# Side-chain swaps in a nanobody against a Rothia PqqD family protein

This site on a PqqD family protein from an unclassified Rothia mixes hydrophobic helical surface with polar amides and acidic side chains. A binder must cover the nonpolar parts without stripping water from polar groups that it cannot pair.

Target sequence, possibly one domain of the protein: MLYSRHRASAFTLRSDVESTENFETDCLYIANLETSVISIIDGVGIAIWNLLEEPIEDIDLIAAVAQIFGETSEVVAEGTLTFLEHLQESGFVEIQ

Starting nanobody (VHH): EVQLVESGGGLVQAGGSLRLSCVASGIDVRKSYLAWYRQPPGNERDWVATIMPSSPNYADSVKGRFTVSRDNAKNTLYLQMNSLEPEDTATYYCWDYSRKIWGQGTLVTVSS

Co-folded model of the target and the binder:
């Protein structure tokens, strides 16, 4: 399935607003400007959000996550899809 | 406009070293998930290495010989290639996972 960020999404890294170089503990603030829902994501979730900058198939997203984190697609698939489902349910991503 | 430009390729003898550069514009390499790929003549592009804020990952065929790094001030990704072998002959590309953008590539030829 092809996933994309919701068009009304806004986001910023904590490091962008705090002028810090500590990316190990960074987090991403995301908001849906139509619903006013706000979420904070960190760790692998930041990578998933970055990978959604352009529309991406779920199988390709899983493969990219696996490669970035040095795991197999089998290891990361369930967690990645669960996170995508949460983002969709919260109004941050869409299936096209 | 986002752009990736590779350089540093050339002809080198087996056992030699090269350092490739990928200069980025329109993105911040500190906050981007970037990779090196290579395409041997007549073959598909193969993943070589990925860098992210925490640590890099490498293909098995290059572990211990290749090192990926970045210079944040120059907004540049590097690939240091040591102990080169003829099978390392390829066009090397920089890749941005999020924007799905390739650079133009830089050719590395390793002679026997």
């Amino acid at each position: 399935m092809l996933y994309s960020r919701h068009r009304a999404s806004a986001f910023t890294l904590r490091s962008d607003v705090e002028s810090t170089e500590n990316f190990e503990t960074d987090c991403l603030y995301i908001a849906n400007l139509e619903t006013s829902v706000i979420s904070i994501i960190d760790g692998v979730g930041i990578a998933i959000w970055n990978l959604l900058e352009e529309p991406i198939e779920d199988i390709d997203l899983i493969a990219a996550v696996a490669q970035i984190f040095g795991e197999t697609s089998e290891v990361v698939a369930e967690g990645t899809l669960t996170f995508l489902e949460h983002l969709q349910e919260s109004g941050f991503v869409e299936i096209q | 406009e986002v752009q990736l430009v590779e350089s540093g390729g050339g002809l080198v003898q087996a056992g030699g070293s090269l350092r490739l550069s990928c200069v980025a514009s329109g993105i911040d390499v500190r906050k981007s998930y970037l990779a090196w790929y290579r395409q041997p003549p007549g073959n598909e592009r193969d993943w070589v290495a990925t860098i992210m804020p925490s640590s890099p990952n490498y293909a098995d065929s290059v572990k211990g010989r290749f090192t990926v790094s970045r210079d944040n001030a120059k907004n540049t990704l590097y690939l240091q290639m040591n102990s080169l072998e003829p099978e390392d002959t390829a066009t090397y590309y920089c890749w941005d996972y999020s924007r799905k953008i390739w650079g133009q590539g830089t050719l590395v030829t390793v002679s026997s």

Residues are numbered sequentially along each chain, not by an antibody scheme. All structures and binding effects were computed rather than measured, and may be mistaken.

In the starting model, binder Y33, T50, M52 and Y97 surrounded target I68, while binder R30, K31 and R99 formed salt bridges with target E21, D16 and E53, respectively. Each trial was made from, and compared with, the working design, meaning the best one so far.

## Trial 1: R99S

The binder was changed by R99S in CDR3, and a large impairment of binding was predicted. The arginine had lain against target E53 and formed a salt bridge with it. Serine was probably too short to reach that glutamate, although the variant could not be placed reliably.

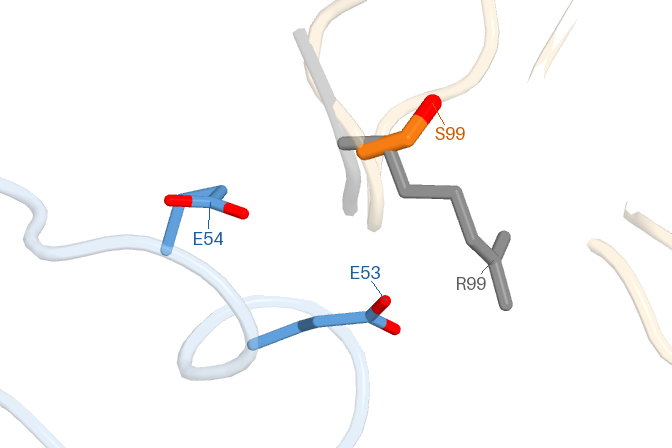
R99S near target E53 and E54, laid onto the earlier pose, with the old side chain gray, the new one orange and target residues blue. Only one of the repeated predictions is pictured each time, with dashes for its possible hydrogen bonds; the text follows the consensus of the predictions, so the two can differ.

## Trial 2: Y33L, M52L and S98H

Introducing Y33L, M52L and S98H, one in each CDR, sharply lowered predicted affinity. Binder Y33 had covered target A47, N50 and I68, binder M52 had touched target I68 and F69, and binder S98 had hydrogen-bonded to the backbone of target N50. No dependable pose emerged, and no single swap could be blamed.

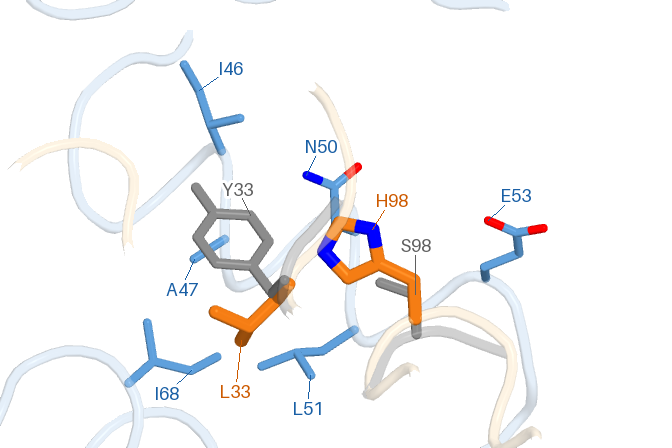
S98H and Y33L laid onto the earlier pose, near target A47, N50 and I68.

## Trial 3: K31I, M52F and S54G

Against the working design, K31I in CDR1 with M52F and S54G in CDR2 was predicted to bind far worse. Isoleucine could not retain the salt bridge from binder K31 to target D16, phenylalanine replaced a flexible chain beside target I68 and F69, and binder S54 had had no steady partner. The variant's placement was uncertain, leaving the cause open.

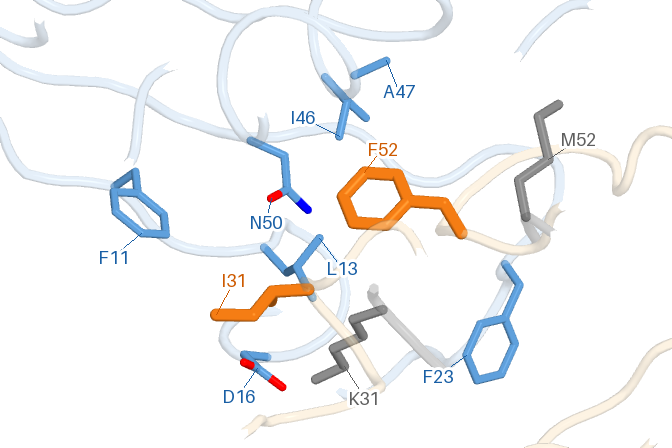
K31I and M52F near target L13, D16, F23 and I46.

## Trial 4: T50L

T50L in CDR2 appeared strongly unfavorable to modelled binding. The threonine had rested against target I68. The larger leucine may have crowded that helical residue, but there was no trustworthy pose to confirm this.

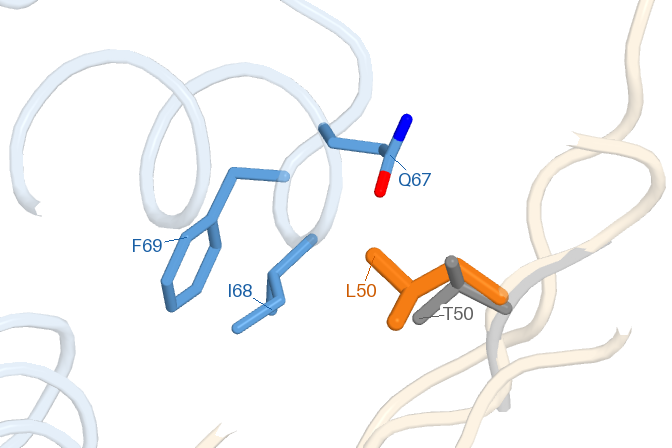
T50L laid onto the earlier pose, near target Q67, I68 and F69.

## Trial 5: K100R

The CDR3 swap K100R brought a large predicted enhancement and entered the working design. Like lysine, arginine hydrogen-bonded to the backbone of target P55 and touched target I56. Its guanidinium group offers more hydrogen-bonding geometries, but the unchanged contacts did not explain the gain.

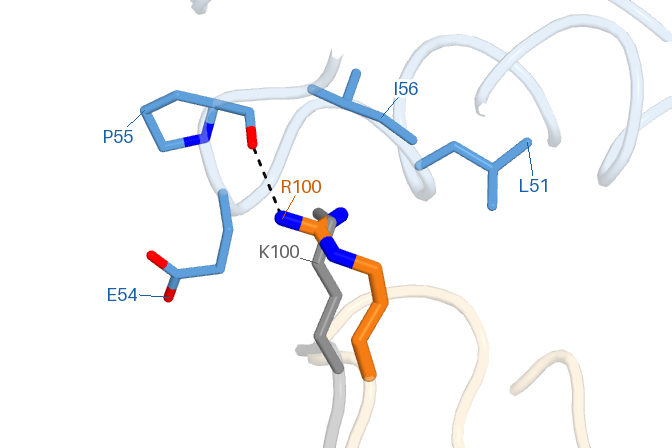
K100R near target P55 and I56.

## Trial 6: S54L, Y97L and S98K

Introducing S54L, Y97L and S98K greatly reduced computed affinity and left no convincing pose. Binder S54 had by now touched target E24. In CDR3, Y97 had spanned target L51, A64, Q67 and I68 and hydrogen-bonded to Q67, which a leucine side chain cannot do. That loss may have contributed, as may the bulk of lysine beside target N50.

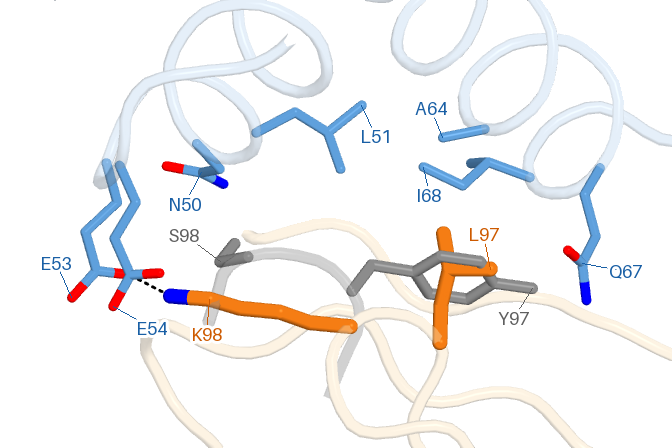
Y97L and S98K near target N50, L51, Q67 and I68.

## Trial 7: Y33R, S98R and R100L

Relative to the working design, Y33R with S98R and R100L fared far worse in the prediction. The swaps put long, charged chains where the binder had met target A47, N50 and I68, and removed the arginine beside target P55. Burying charge could have been costly, but the new contacts were unresolved.

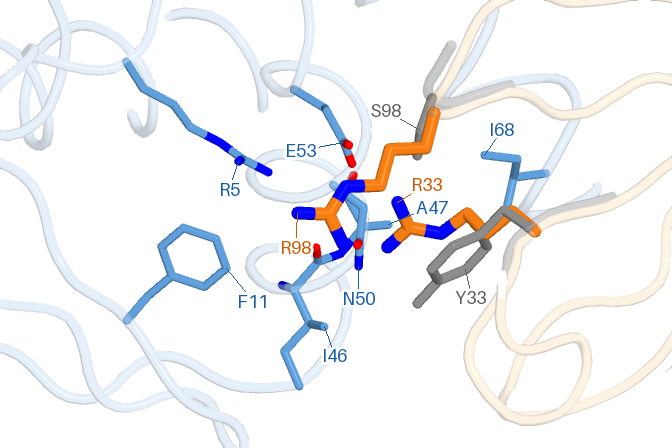
Y33R and S98R laid onto the earlier pose, near target A47, N50, E53 and I68.

## Trial 8: R99Y

R99Y seemed inconsequential for predicted binding, and the working design kept R99. Tyrosine still leaned on target E53, with a hydrogen bond replacing the salt bridge. Taken with R99S, this suggested that reaching and pairing with the glutamate mattered more than positive charge.

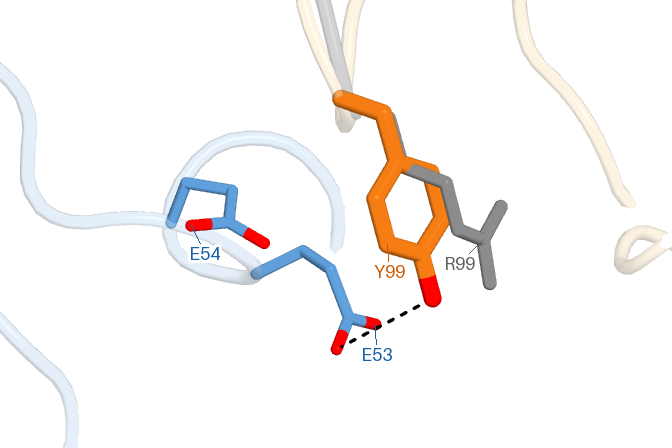
R99Y near target E53 and E54.

## Trial 9: Y33F, P53K and R100N

The binder received Y33F, P53K and R100N, and a severe computed impairment followed. These swaps removed a hydroxyl near target N50, replaced a rigid CDR2 residue that had grazed target F23, and shortened the side chain reaching target P55. The pose was uncertain and their effects were inseparable.

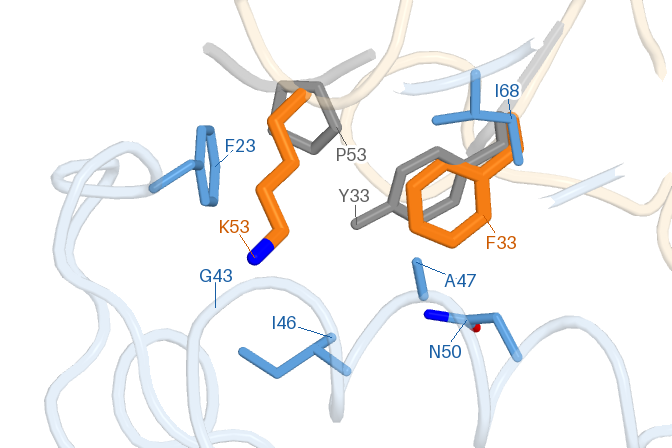
Y33F and P53K laid onto the earlier pose, near target F23, A47, N50 and I68.

## Trial 10: K31Y, Y33P and M52F

Introducing K31Y, Y33P and M52F raised predicted affinity, and all three were carried forward. Binder Y31 lay against target F11 and L13, while binder R30 left target E21 and took over the salt bridge to target D16. Binder P33 kept the former tyrosine's partners, and F52 added target I46 and A47 to I68 and F69. Binder S32 gained a hydrogen bond to target N50, whereas binder R100 lost touch with target I56.

Broader nonpolar coverage plausibly helped. Since M52F had also been part of the unfavorable trial 3, its value may have depended on the accompanying swaps.

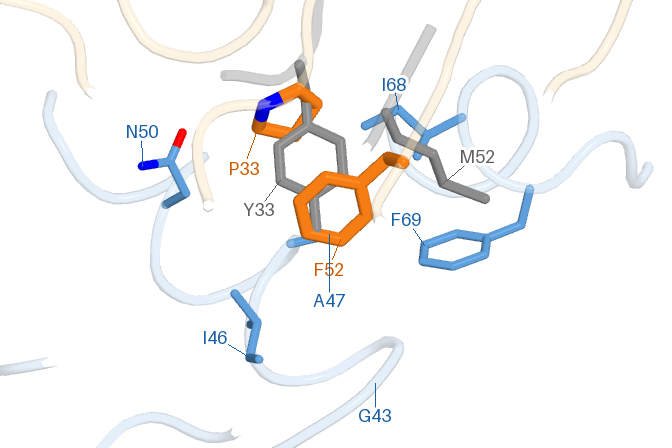
Y33P and M52F near target I46, A47, I68 and F69.

## Trial 11: F52M

Compared with the new working design, the reversion F52M was predicted to bind far worse. Methionine retained target A47 and I68 but lost I46 and F69, and the binder's CDR1 contacts shifted. This single swap showed that F52 mattered in this background, probably because its ring bridged the two hydrophobic stretches.

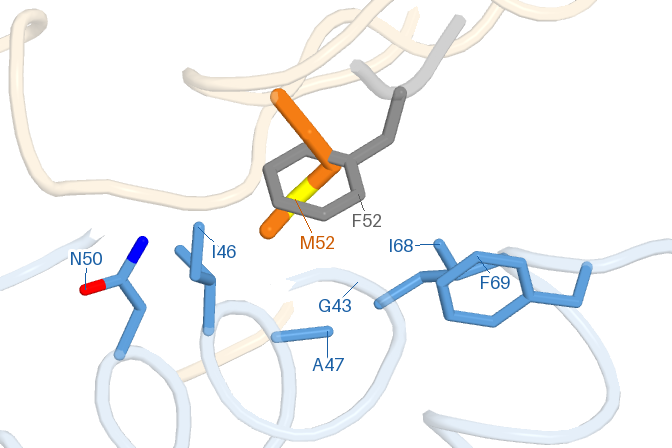
F52M near target I46, A47, I68 and F69.

## Trial 12: Y97H, S98R and R99S

Together, Y97H, S98R and R99S appeared highly unfavorable to computed binding. Histidine still touched target Q67 and I68 but lost L51, A64 and the hydrogen bond to Q67. Binder S99 had no steady partner, and binder R98 assumed the salt bridge to target E53. Relocating that pair apparently could not offset the other changes.

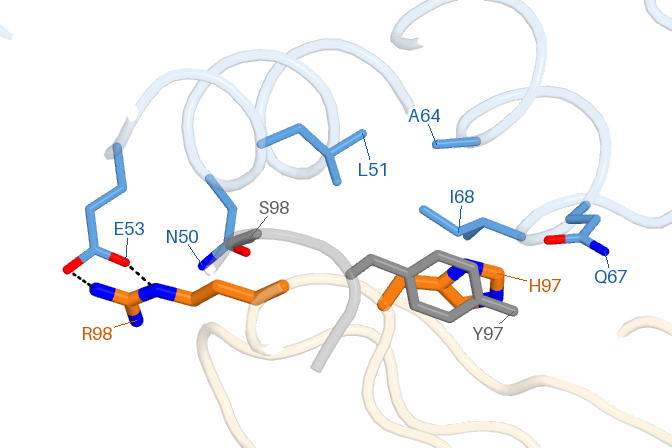
Y97H and S98R near target L51, E53, Q67 and I68.

## Trial 13: Y97P

The swap Y97P led to a predicted impairment. Proline kept contact with target L51 and I68 but gave up A64 and Q67. Binder N57 and R100 also lost their hydrogen bonds to the target backbone, suggesting that the tyrosine helped seat the wider interface.

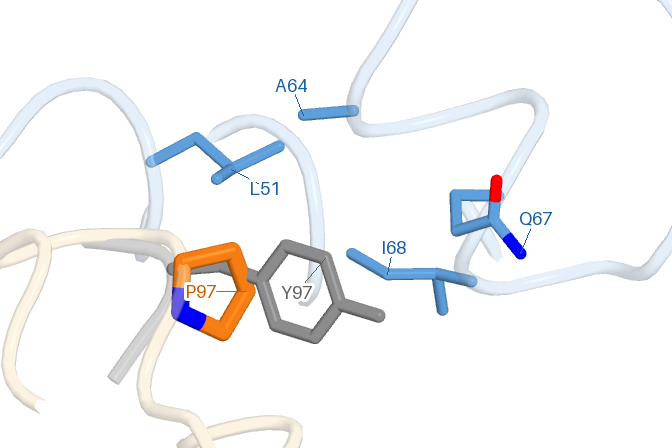
Y97P near target L51, A64, Q67 and I68.

## Trial 14: P53F

Introducing P53F into CDR2 raised modelled affinity, and the swap was kept. Proline had made no steady contact in the working design, whereas phenylalanine reached target I46. Binder S98 also gained contact with target E53. The extended hydrophobic cover may have outweighed the loss of some hydrogen bonding to target N50 and of contact between binder P33 and target A47.

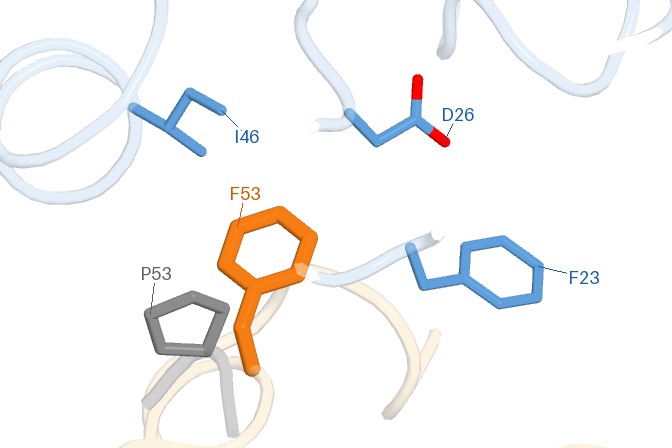
P53F near target F23, D26 and I46.

## Trial 15: P33L

Against the working design, P33L in CDR1 was expected to bind worse. Leucine added target A47 and L51 to the N50 and I68 that proline had touched, so its own contacts did not explain the decline. Binder D28 came close to target D16, and repulsion between these acids may have contributed.

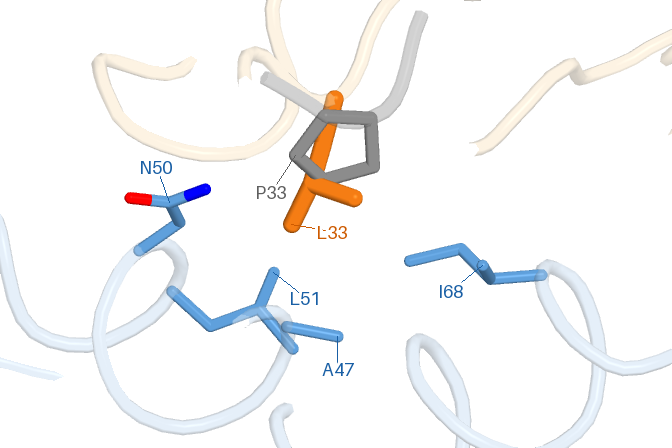
P33L near target A47, N50, L51 and I68.

## Trial 16: R100V

R100V seemed unfavorable to predicted binding. The hydrogen bond to the backbone of target P55 disappeared, and valine found no lasting contact. A short, nonpolar side chain was probably unable to engage that loop.

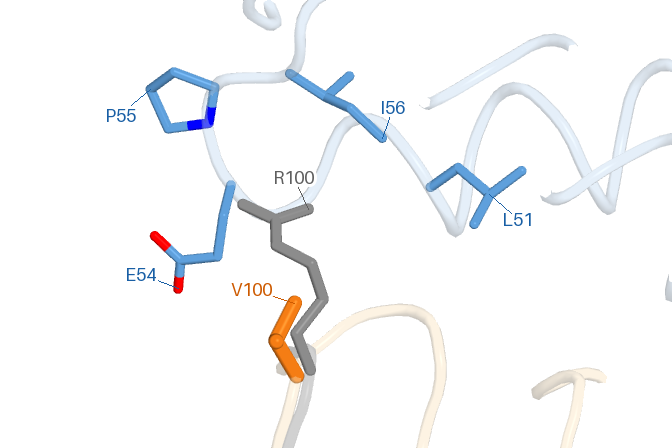
R100V near target P55 and I56.

## Retained swaps: K31Y, Y33P, M52F, P53F and K100R

The design from trial 14 was the best overall. It was predicted to bind far better than the start, with a confidently modelled interface.

Final sequence: EVQLVESGGGLVQAGGSLRLSCVASGIDVRYSPLAWYRQPPGNERDWVATIFFSSPNYADSVKGRFTVSRDNAKNTLYLQMNSLEPEDTATYYCWDYSRRIWGQGTLVTVSS

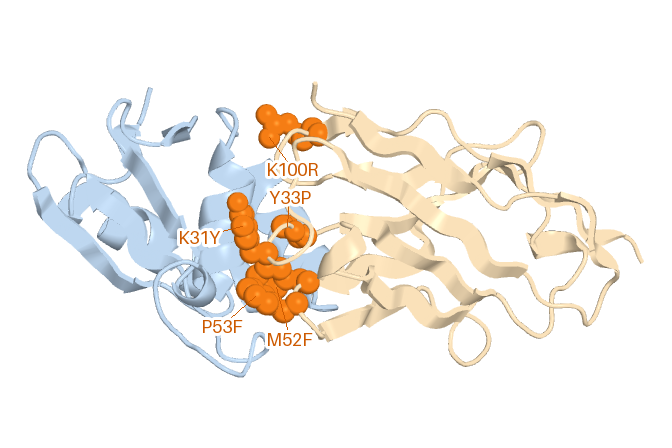
The final complex, with the target pale blue, the binder pale orange and side chains that differ from the start as orange spheres.

## What the predictions favored

The predictions favored aromatic cover of the target's hydrophobic surface: binder F52 across target I46, A47, I68 and F69, binder F53 on target I46, and binder Y97 on target L51 and I68 with a hydrogen bond to Q67. Binder Y31 covered target F11 and L13, although its contribution was never isolated.

Polar contacts favored reach. Arginine or tyrosine at binder position 99 paired with target E53, and arginine at position 100 served the target P55 backbone better than lysine or valine. Binder S98 held the target N50 backbone, but its replacements were tested only in combinations.

The predictions argued against leucine in place of the binder's compact P33 or T50, against removing the aromatic rings at positions 52 and 97, and against short side chains at positions 99 and 100.